Side-chain replacements in an antibody Fv modelled against a helix-turn-helix protein

The target was a helix-turn-helix protein from Actinomycetes, or possibly one domain of it.

Target sequence: MKLTDLKTSDQIVAERRRKDPEFREAWDRLAIAREIAVQVVRYRTDNDLSQRDLAERVGLKQPAVARLENAEIQPTLDTLAKLTRATGLAFAIGVAGGAVHLLPSHVADAA

Starting Fv, numbered sequentially along each chain: VH: EVQLVESGGNLVQPGGSLRLSCEVSGFSFGLRSLSWVRQAPGQGLEWLSIISILGNKYYAESVKDRFTISRPDSKNTLYLQMNSLRAEDTGTYFCARGTDFRHQGLDVWGQGTTVTVSS VL: DIQMTQSPSSLSASVGDRVTITCQASQDIENYLNWYQQKPGKAPKLLIYGATSLQTGVSSKFSGSGSGTHFTLTISSLQPEDIATYYCQQTDAYPRSFGGGTKVEIK

Backbone model:
């Protein structure tokens, strides 16, 4: 599943979540890591930056950026703060039902 | 009951192509990274390739531009397309599953499939 | 690419001995270091992740230590079922290179 195909992949994921409870639980557990990864990749590619370029801007090592973009770690609040400072992105976080998610961008902008 | 089963290993001439398959069962296919690792006869492990849960692909220098990892969304199968095969590509090919958030250890492995490249 | 140097390449020890295997990274990999056991004719098995954490279902006779560039796997009391080749792997960067392996045998 490629990030550039997120709209089509959303439909596939939604169907899979409905059909498979184990998939749903695991998918939802990974939510914030996955959602941040999408935002980081989008920012980087929209600005024609390499992972090394982004790492330099944020004050991270390039492997740390790669881990974020691959959803290999749970982002810390400190990492989220560094990202917003360096990129101008804003994140609104919802915590409900045992899950942590990014809220829609209009919620983040209003805050 | 988590299982990875490789297939498609064969004898092939230098310059030839093979497609390896890894059938996945017992866990949700798209929720873990999947990797290919090979081992030449009597030698150590060599990391080859990974596909992340978001579909990002990475390759070892020794195989980039010749091998392609893929994971079609509608199947429970990981593939490795191997082109322009060389004698040094001979070995046992394992697929392996990555852990989530635990330093990407490879926590489940298949039994391996054997590729032999010789004239 | 990060080079992982494992030593020794092979060793023989008596049943009951404490065995130590080392792994050196060519650059700082923090704790992104995993250890595997591979018995002859079998697929590798994850023993230790994150340099020091024991994988679920793995005997506590195995322990890992180290950070940065120097790492150690210890087998507290070697038994016949521990005859295997042991590999370290770094997962800090791509490619996720393995060490060359340490073959452990019983005298």
């Amino acid at each position: 599943m490629k990030l550039t195909d997120l709209k089509t992949s959303d439909q596939i994921v939604a169907e899979r979540r409905r059909k498979d409870p184990e998939f749903r639980e695991a998918w939802d557990r990974l939510a914030i890591a996955r959602e941040i990864a999408v935002q980081v990749v989008r920012y980087r590619t929209d600005n024609d930056l390499s992972q090394r370029d982004l790492a330099e801007r944020v004050g991270l090592k390039q492997p740390a950026v790669a881990r974020l973009e691959n959803a290999e770690i749970q982002p810390t609040l400190d990492t989220l703060a560094k990202l917003t400072r360096a990129t101008g992105l804003a994140f609104a976080i919802g915590v409900a039902g045992g899950a942590v998610h990014l809220l829609p961008s209009h919620v983040a902008d209003a805050a | 009951e988590v299982q990875l089963v490789e297939s498609g290993g064969n004898l092939v001439q230098p310059g030839g192509s093979l497609r390896l398959s890894c059938e996945v069962s017992g866990f949700s296919f798209g929720l873990r990274s999947l990797s290919w690792v090979r081992q030449a006869p009597g030698q150590g492990l060599e990391w080859l390739s990974i596909i992340s849960i978001l579909g990002n692909k990475y390759y070892a220098e020794s195989v980039k531009d010749r091998f392609t990892i893929s994971r079609p969304d509608s199947k429970n199968t990981l593939y490795l397309q191997m082109n322009s095969l060389r004698a040094e590509d001979t070995g046992t090919y394992f697929c392996a599953r990555g852990t989530d958030f635990r330093h990407q250890g490879l926590d489940v492995w298949g039994q391996g499939t054997t590729v032999t490249v010789s004239s | 690419d990060i080079q992982m140097t494992q030593s020794p390449s092979s060793l023989s020890a008596s049943v009951g001995d404490r065995v130590t295997i080392t792994c050196q990274a060519s650059q700082d990999i923090e704790n992104y270091l995993n250890w595997y056991q591979q018995k002859p004719g079998k697929a590798p098995k994850l023993l230790i992740y994150g340099a020091t954490s024991l994988q679920t279902g793995v005997s506590s006779k195995f322990s890992g230590s180290g950070s940065g560039t120097h790492f150690t796997l210890t087998i507290s009391s070697l038994q016949p079922e521990d005859i295997a080749t042991y590999y370290c792997q770094q997962t800090d960067a791509y490619p996720r290179s393995f060490g060359g392996g340490t073959k452990v045998e019983i005298k």

All structures and binding outcomes described here were computed rather than measured.

1. Leucine in place of heavy-chain Gly30 was predicted to improve binding greatly. The glycine, in CDR-H1, had made no lasting contact, whereas the leucine lay against Phe23 on a target helix. Covering this aromatic ring with a hydrophobic side chain probably accounted for the gain. The variant became the working design.

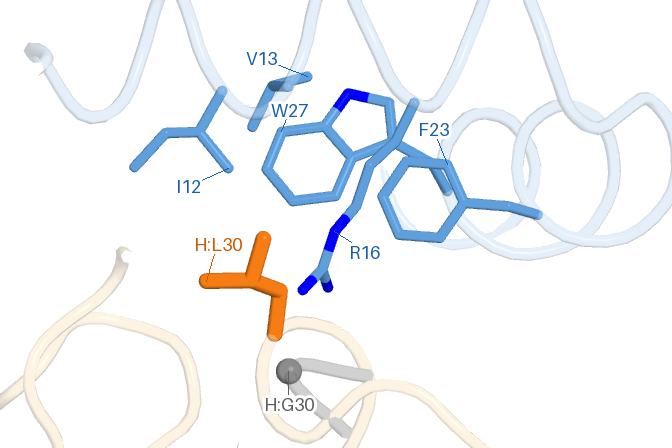
Leucine in place of heavy-chain Gly30 near target Arg16, Phe23 and Trp27, with the old side chain in gray, the new in orange and target residues in blue. Only one of the repeated predictions is pictured each time, with dashes for its possible hydrogen bonds; the text goes by what most predictions agree on, which may be fewer bonds.

2. Serine in place of heavy-chain Leu30, together with phenylalanine in place of heavy-chain Leu54, was far inferior by the score. The leucines had rested against the target, Leu30 on Phe23 and Leu54, in CDR-H2, on Arg34 and Ala71. The variant could not be placed reliably, so its contacts were unknown and neither replacement could be blamed alone.

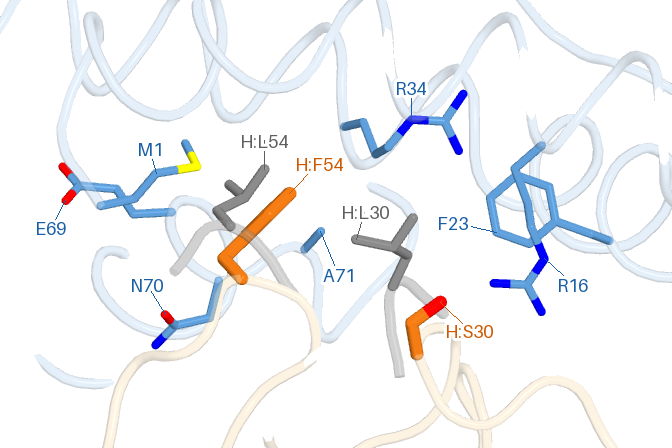
Serine and phenylalanine in place of heavy-chain Leu30 and Leu54, with target Phe23, Arg34 and Ala71.

3. Tyrosine in place of light-chain Asp92, in CDR-L3, was predicted to be helpful. The aspartate had touched target Pro63 and formed a salt bridge with target Arg67. The tyrosine kept the proline contact and hydrogen-bonded to Arg67 through its backbone. Light-chain Ala93 also reached Pro63, while light-chain Glu30 lost its salt bridge to target Lys61. Better nonpolar cover of the proline apparently outweighed the lost charge pairing, and the tyrosine was carried forward.

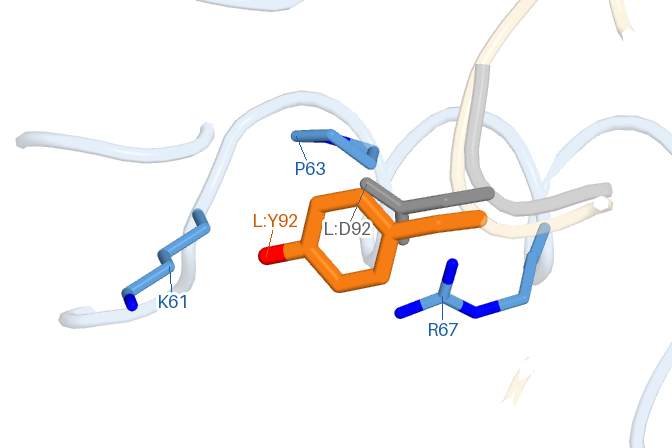
Tyrosine in place of light-chain Asp92, with target Lys61, Pro63 and Arg67.

4. With leucine in place of heavy-chain Ile53, the score was essentially unchanged. Both isomers sat against Ala71 in a target loop, suggesting that this contact tolerated either branching pattern. The working design kept isoleucine.

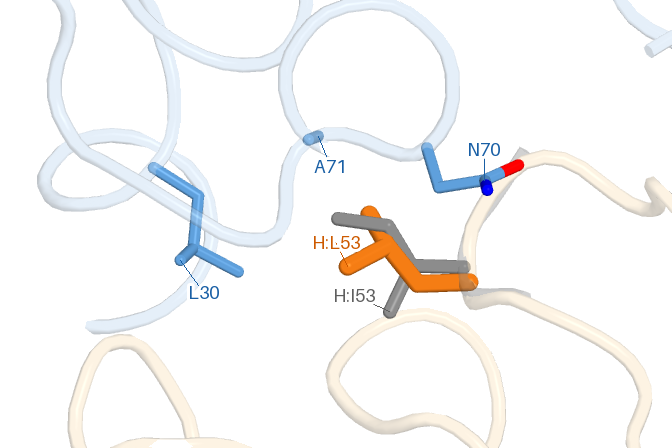
Leucine in place of heavy-chain Ile53, with target Leu30, Asn70 and Ala71.

5. A variant with tryptophan in place of heavy-chain Phe27 and valine in place of heavy-chain Leu31 was superior by the score. The phenylalanine had lacked a stable contact, but the larger indole spread over target Glu22, Phe23 and Ala26. The valine preserved the leucine's contacts with target Phe23, Ala26, Trp27 and Leu30. Heavy-chain Ile53 gained contact with target Leu30, while heavy-chain Ser28 lost its hold on target Arg16 and Phe23. Wider coverage of the helix was a plausible explanation, although the replacements were not tested separately. Both entered the working design.

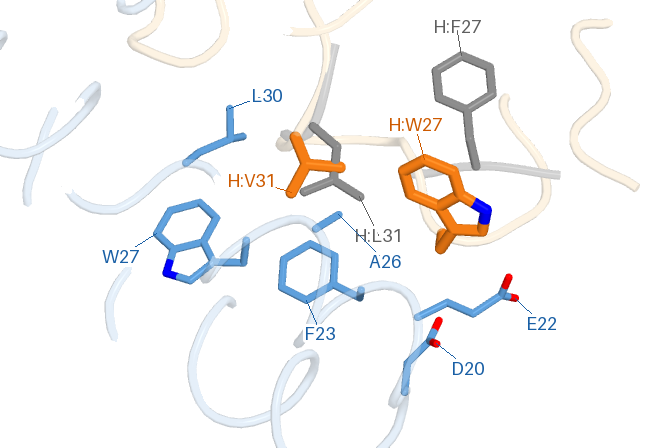
Tryptophan and valine in place of heavy-chain Phe27 and Leu31, with target Glu22, Phe23, Ala26, Trp27 and Leu30.

6. Tyrosine in place of heavy-chain Phe29 was predicted to be harmless, but brought no advantage and was not retained. Either ring only grazed target Arg16, and the added hydroxyl found no partner on the target.

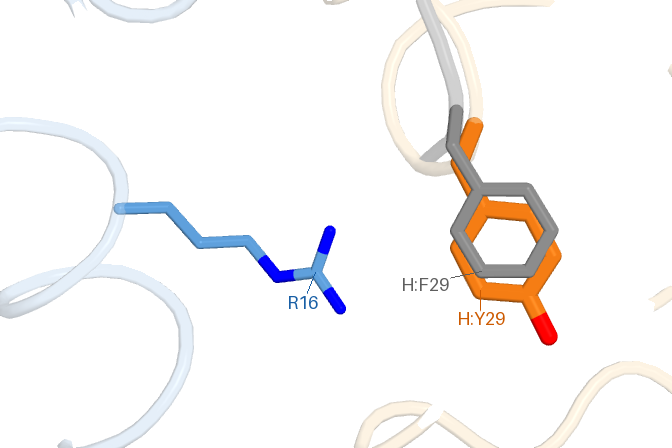
Tyrosine in place of heavy-chain Phe29, beside target Arg16.

7. Tyrosine in place of heavy-chain Leu54 was predicted to impair binding severely. The leucine had leaned on target Arg34. The tyrosine reached target Leu6, Ala37 and Ala71 as well, and hydrogen-bonded to the Arg34 backbone. However, heavy-chain Ile53 parted from target Leu30, and heavy-chain Asn56 lost its hydrogen bond to the backbone of target Glu69. The bulky ring may have made its contacts by displacing the rest of CDR-H2.

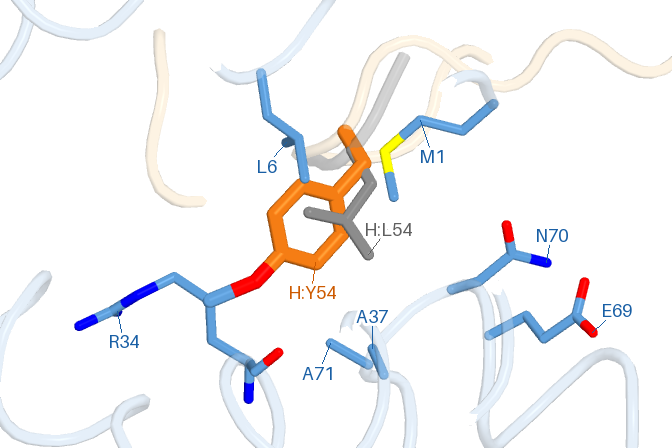
Tyrosine in place of heavy-chain Leu54, with target Leu6, Arg34, Ala37, Glu69 and Ala71.

8. The variant with isoleucine in place of heavy-chain Leu30 was inferior by the score. In the working design the leucine lay against target Arg16 and Phe23, whereas the isoleucine met target Trp27 instead. Hydrophobicity alone therefore seemed insufficient, and branching closer to the backbone probably spoiled the fit.

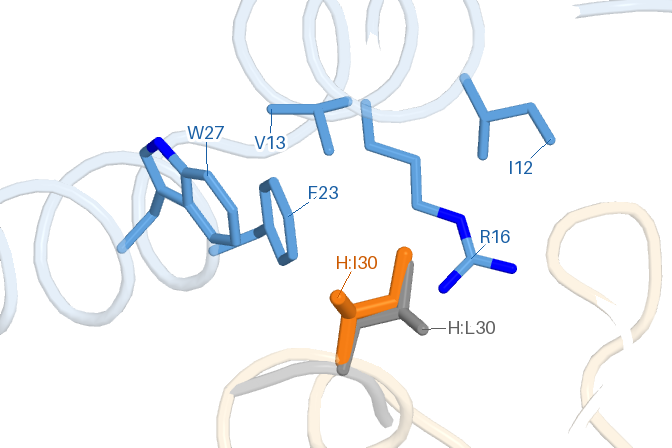
Isoleucine in place of heavy-chain Leu30, with target Arg16, Phe23 and Trp27.

9. Tryptophan in place of light-chain Thr91 was predicted to be harmful. The threonine had only brushed target Arg67, and the indole pressed against it. Light-chain Tyr32, however, lost its hydrogen bond to that arginine, and heavy-chain Ile53 lost contact with target Leu30. The extra bulk seemed to disturb an arginine that was already well held.

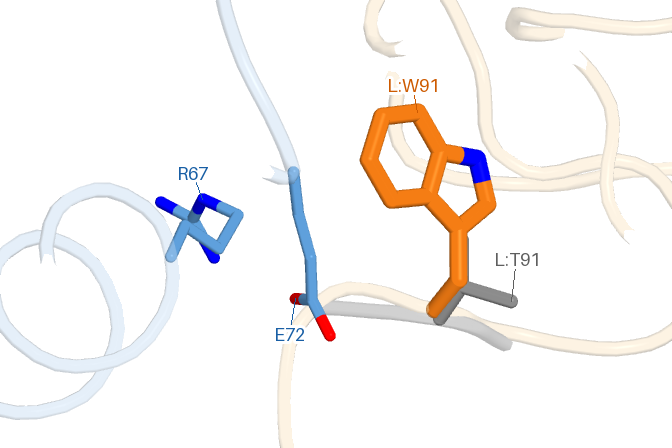
Tryptophan in place of light-chain Thr91, with target Arg67 and Glu72.

10. Predicted binding was impaired by glutamate in place of heavy-chain Phe101. This CDR-H3 ring had nestled between Leu30 and Ala33 on a target helix and Glu72, Ile73 and Gln74 on a target loop. The glutamate kept only marginal contact with Glu72, although heavy-chain Leu54 gained contact with target Ala71. A carboxylate was presumably ill suited to a largely nonpolar site bordered by another acid.

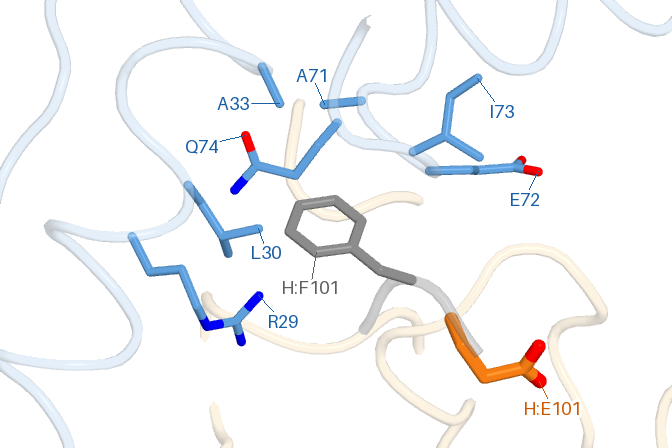
Glutamate in place of heavy-chain Phe101, with target Leu30, Ala33, Glu72, Ile73 and Gln74.

11. Lysine in place of light-chain Tyr94 proved far inferior by the score. The tyrosine's hydrogen bond to target Glu72 became a salt bridge, and heavy-chain Leu54 reached target Ala71. Meanwhile, heavy-chain Asn56 lost its bond to the target Glu69 backbone, and light-chain Ala93 left target Pro63. Since light-chain Arg96 already paired with Glu72, a second cation may have added little, while the ring may have supported neighboring contacts.

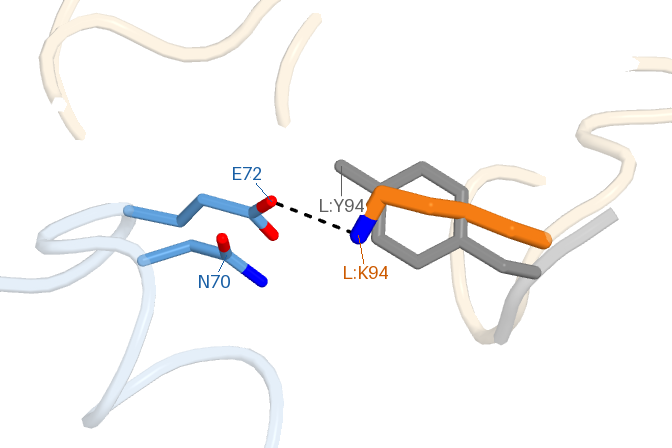
Lysine in place of light-chain Tyr94, with target Asn70 and Glu72.

12. Arginine in place of heavy-chain Phe101 was predicted to be very harmful. It lost the ring's contacts with the target helix and merely skimmed target Glu72, forming no salt bridge. Elsewhere, heavy-chain Leu54 met target Ala71, heavy-chain Arg102 met target Ile73, and light-chain Tyr94 hydrogen-bonded to target Asn70, but these gains did not compensate. With both charges disfavored, the site appeared to need nonpolar filling.

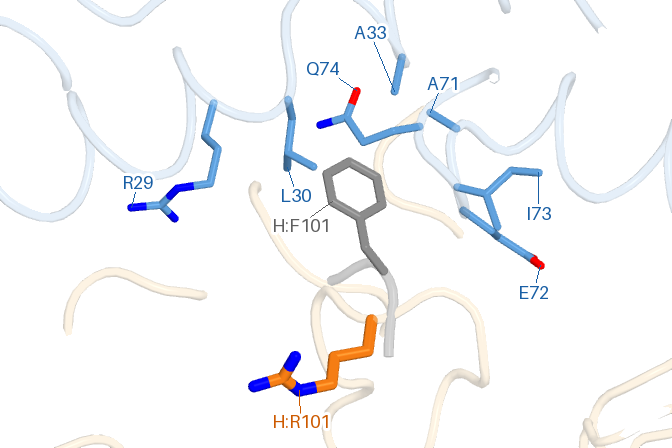
Arginine in place of heavy-chain Phe101, with target Leu30, Ala33, Glu72 and Ile73.

13. Aspartate in place of heavy-chain Asn56 was predicted to impair binding. The asparagine had hydrogen-bonded to target Asn70 and the backbone of target Glu69. The aspartate made neither bond and only brushed those residues and target Leu6, though heavy-chain Leu54 gained contact with target Ala71. Despite its similar shape, a carboxylate cannot donate a hydrogen bond, and its charge was probably unwelcome near Glu69.

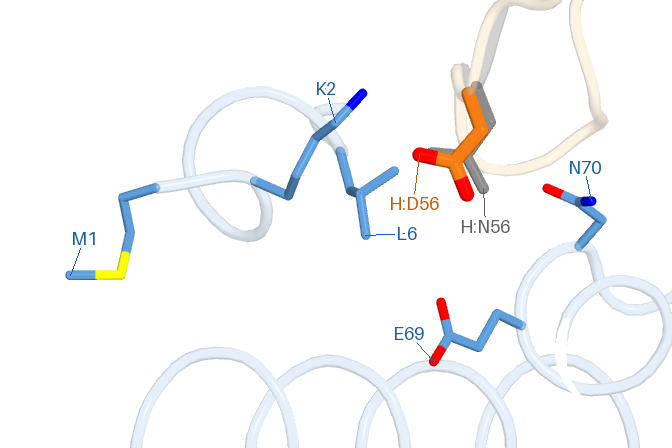
Aspartate in place of heavy-chain Asn56, with target Leu6, Glu69 and Asn70.

14. Valine in place of heavy-chain Asp100, combined with isoleucine in place of heavy-chain Gln104, gave a variant that was far inferior by the score. The aspartate had formed a salt bridge with target Arg29, and the glutamine had rested against target Glu72. No dependable model of the new complex emerged. Nonpolar groups may have been poor partners for these charged residues, but the effects of the two replacements could not be separated.

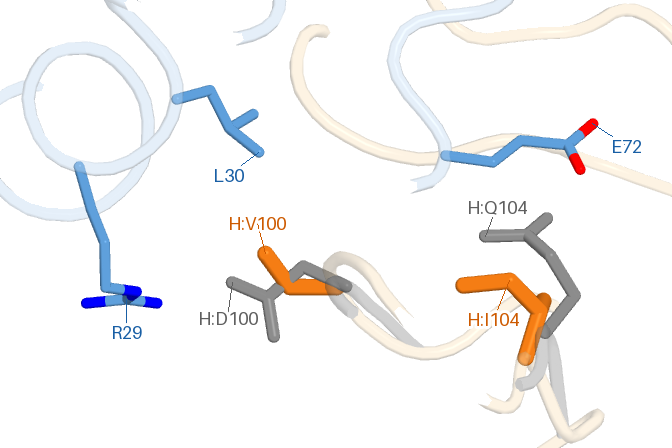
Valine and isoleucine in place of heavy-chain Asp100 and Gln104, overlaid on the working design's pose, with target Arg29 and Glu72.

15. Valine in place of heavy-chain Phe101 was predicted to be harmful. It retained the ring's contacts with target Glu72, Ile73 and Gln74, but not those with target Leu30 and Ala33. Heavy-chain Asp100 also lost its salt bridge to target Arg29, and heavy-chain Ile53 shifted from target Leu30 to Arg34. Although nonpolar, valine seemed too short to span the loop and the helix.

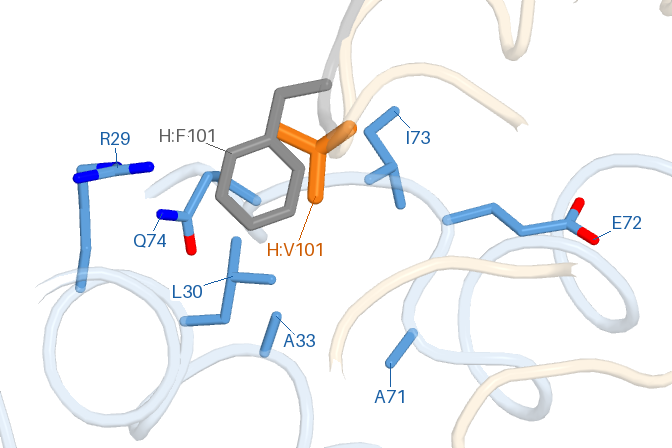
Valine in place of heavy-chain Phe101, with target Arg29, Leu30, Ala33, Glu72, Ile73 and Gln74.

16. A large impairment of binding was predicted for glycine in place of heavy-chain Phe101. Of the ring's contacts, only faint ones with target Glu72 and Ile73 survived. Heavy-chain Arg102 reached target Ile73 and heavy-chain Leu54 reached target Ala71, but removing the side chain probably left the site unfilled and may have loosened CDR-H3.

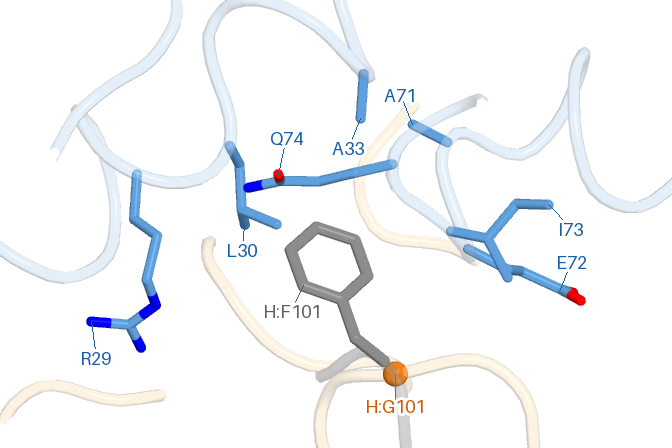
Glycine in place of heavy-chain Phe101, with target Leu30, Ala33, Glu72 and Ile73.

17. Arginine in place of light-chain Tyr92 was markedly inferior by the score. Like the tyrosine, it touched target Pro63 and bonded through its backbone to target Arg67, although light-chain Ala93 lost contact with the proline. These contacts hardly explained so large an effect. Repulsion from target Lys61 and Arg67 may have contributed, along with the loss of the ring.

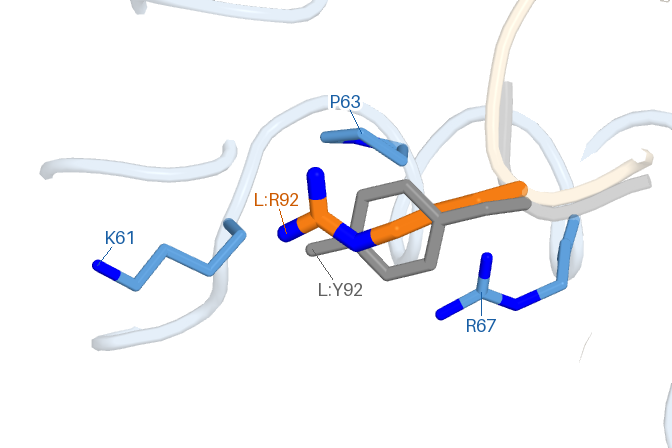
Arginine in place of light-chain Tyr92, with target Lys61, Pro63 and Arg67.

18. Together, proline in place of heavy-chain Phe101 and leucine in place of light-chain Ala93 were predicted to be very harmful. The proline held none of the ring's contacts, while the leucine touched target Pro63 as the alanine had. Heavy-chain Leu54 gained contact with target Ala71, and heavy-chain Ile53 lost target Leu30. Earlier variants made the missing ring a likely cause, but the leucine's own effect remained unknown.

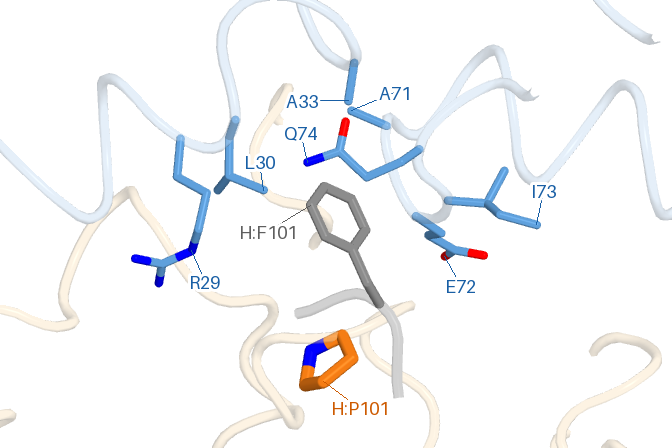
Proline in place of heavy-chain Phe101, with target Leu30, Ala33, Glu72, Ile73 and Gln74.

The best design was the working design established by variant 5, which carried heavy-chain Trp27, Leu30 and Val31 and light-chain Tyr92. It was far superior to the starting Fv by the score, and its interface was modelled with confidence.

Final sequence: VH: EVQLVESGGNLVQPGGSLRLSCEVSGWSFLVRSLSWVRQAPGQGLEWLSIISILGNKYYAESVKDRFTISRPDSKNTLYLQMNSLRAEDTGTYFCARGTDFRHQGLDVWGQGTTVTVSS VL: DIQMTQSPSSLSASVGDRVTITCQASQDIENYLNWYQQKPGKAPKLLIYGATSLQTGVSSKFSGSGSGTHFTLTISSLQPEDIATYYCQQTYAYPRSFGGGTKVEIK

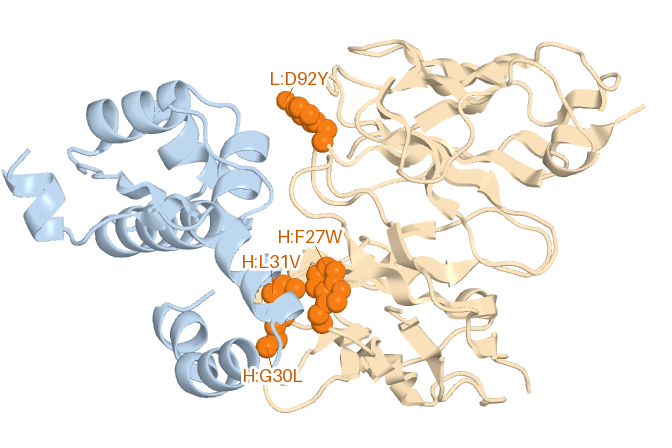
The final complex, with the target in pale blue, the Fv in pale orange and the side chains that differ from the start as orange spheres.

Overall, the predictions favored well-fitted nonpolar side chains at three sites. The target helix bearing Phe23 was best covered by leucine at heavy-chain position 30, with Trp27 and Val31 of the same chain adopted as a pair. The site between target Leu30 and Ile73 preferred the phenylalanine ring at heavy-chain position 101 to every smaller or charged alternative tried. Target Pro63 favored tyrosine at light-chain position 92 over aspartate or arginine. In CDR-H2, aliphatic residues suited heavy-chain positions 53 and 54.

The models also favored preserving the surrounding polar contacts. Heavy-chain Asn56 and Tyr58 engaged target Asn70, with Asn56 also bonding to the target Glu69 backbone, and heavy-chain Asp100 paired with target Arg29. Light-chain Tyr94 and Arg96 held target Glu72, light-chain Tyr32 held target Arg67, and heavy-chain framework residues Asp73, Lys75 and Asn76 bonded to target Arg16. The predictions argued against bulky rings at heavy-chain position 54 and light-chain position 91, isoleucine at heavy-chain position 30, and charged residues in place of the interface tyrosines tested or heavy-chain Asn56. An added contact or salt bridge was no guarantee of improvement, particularly when neighboring hydrogen bonds were lost.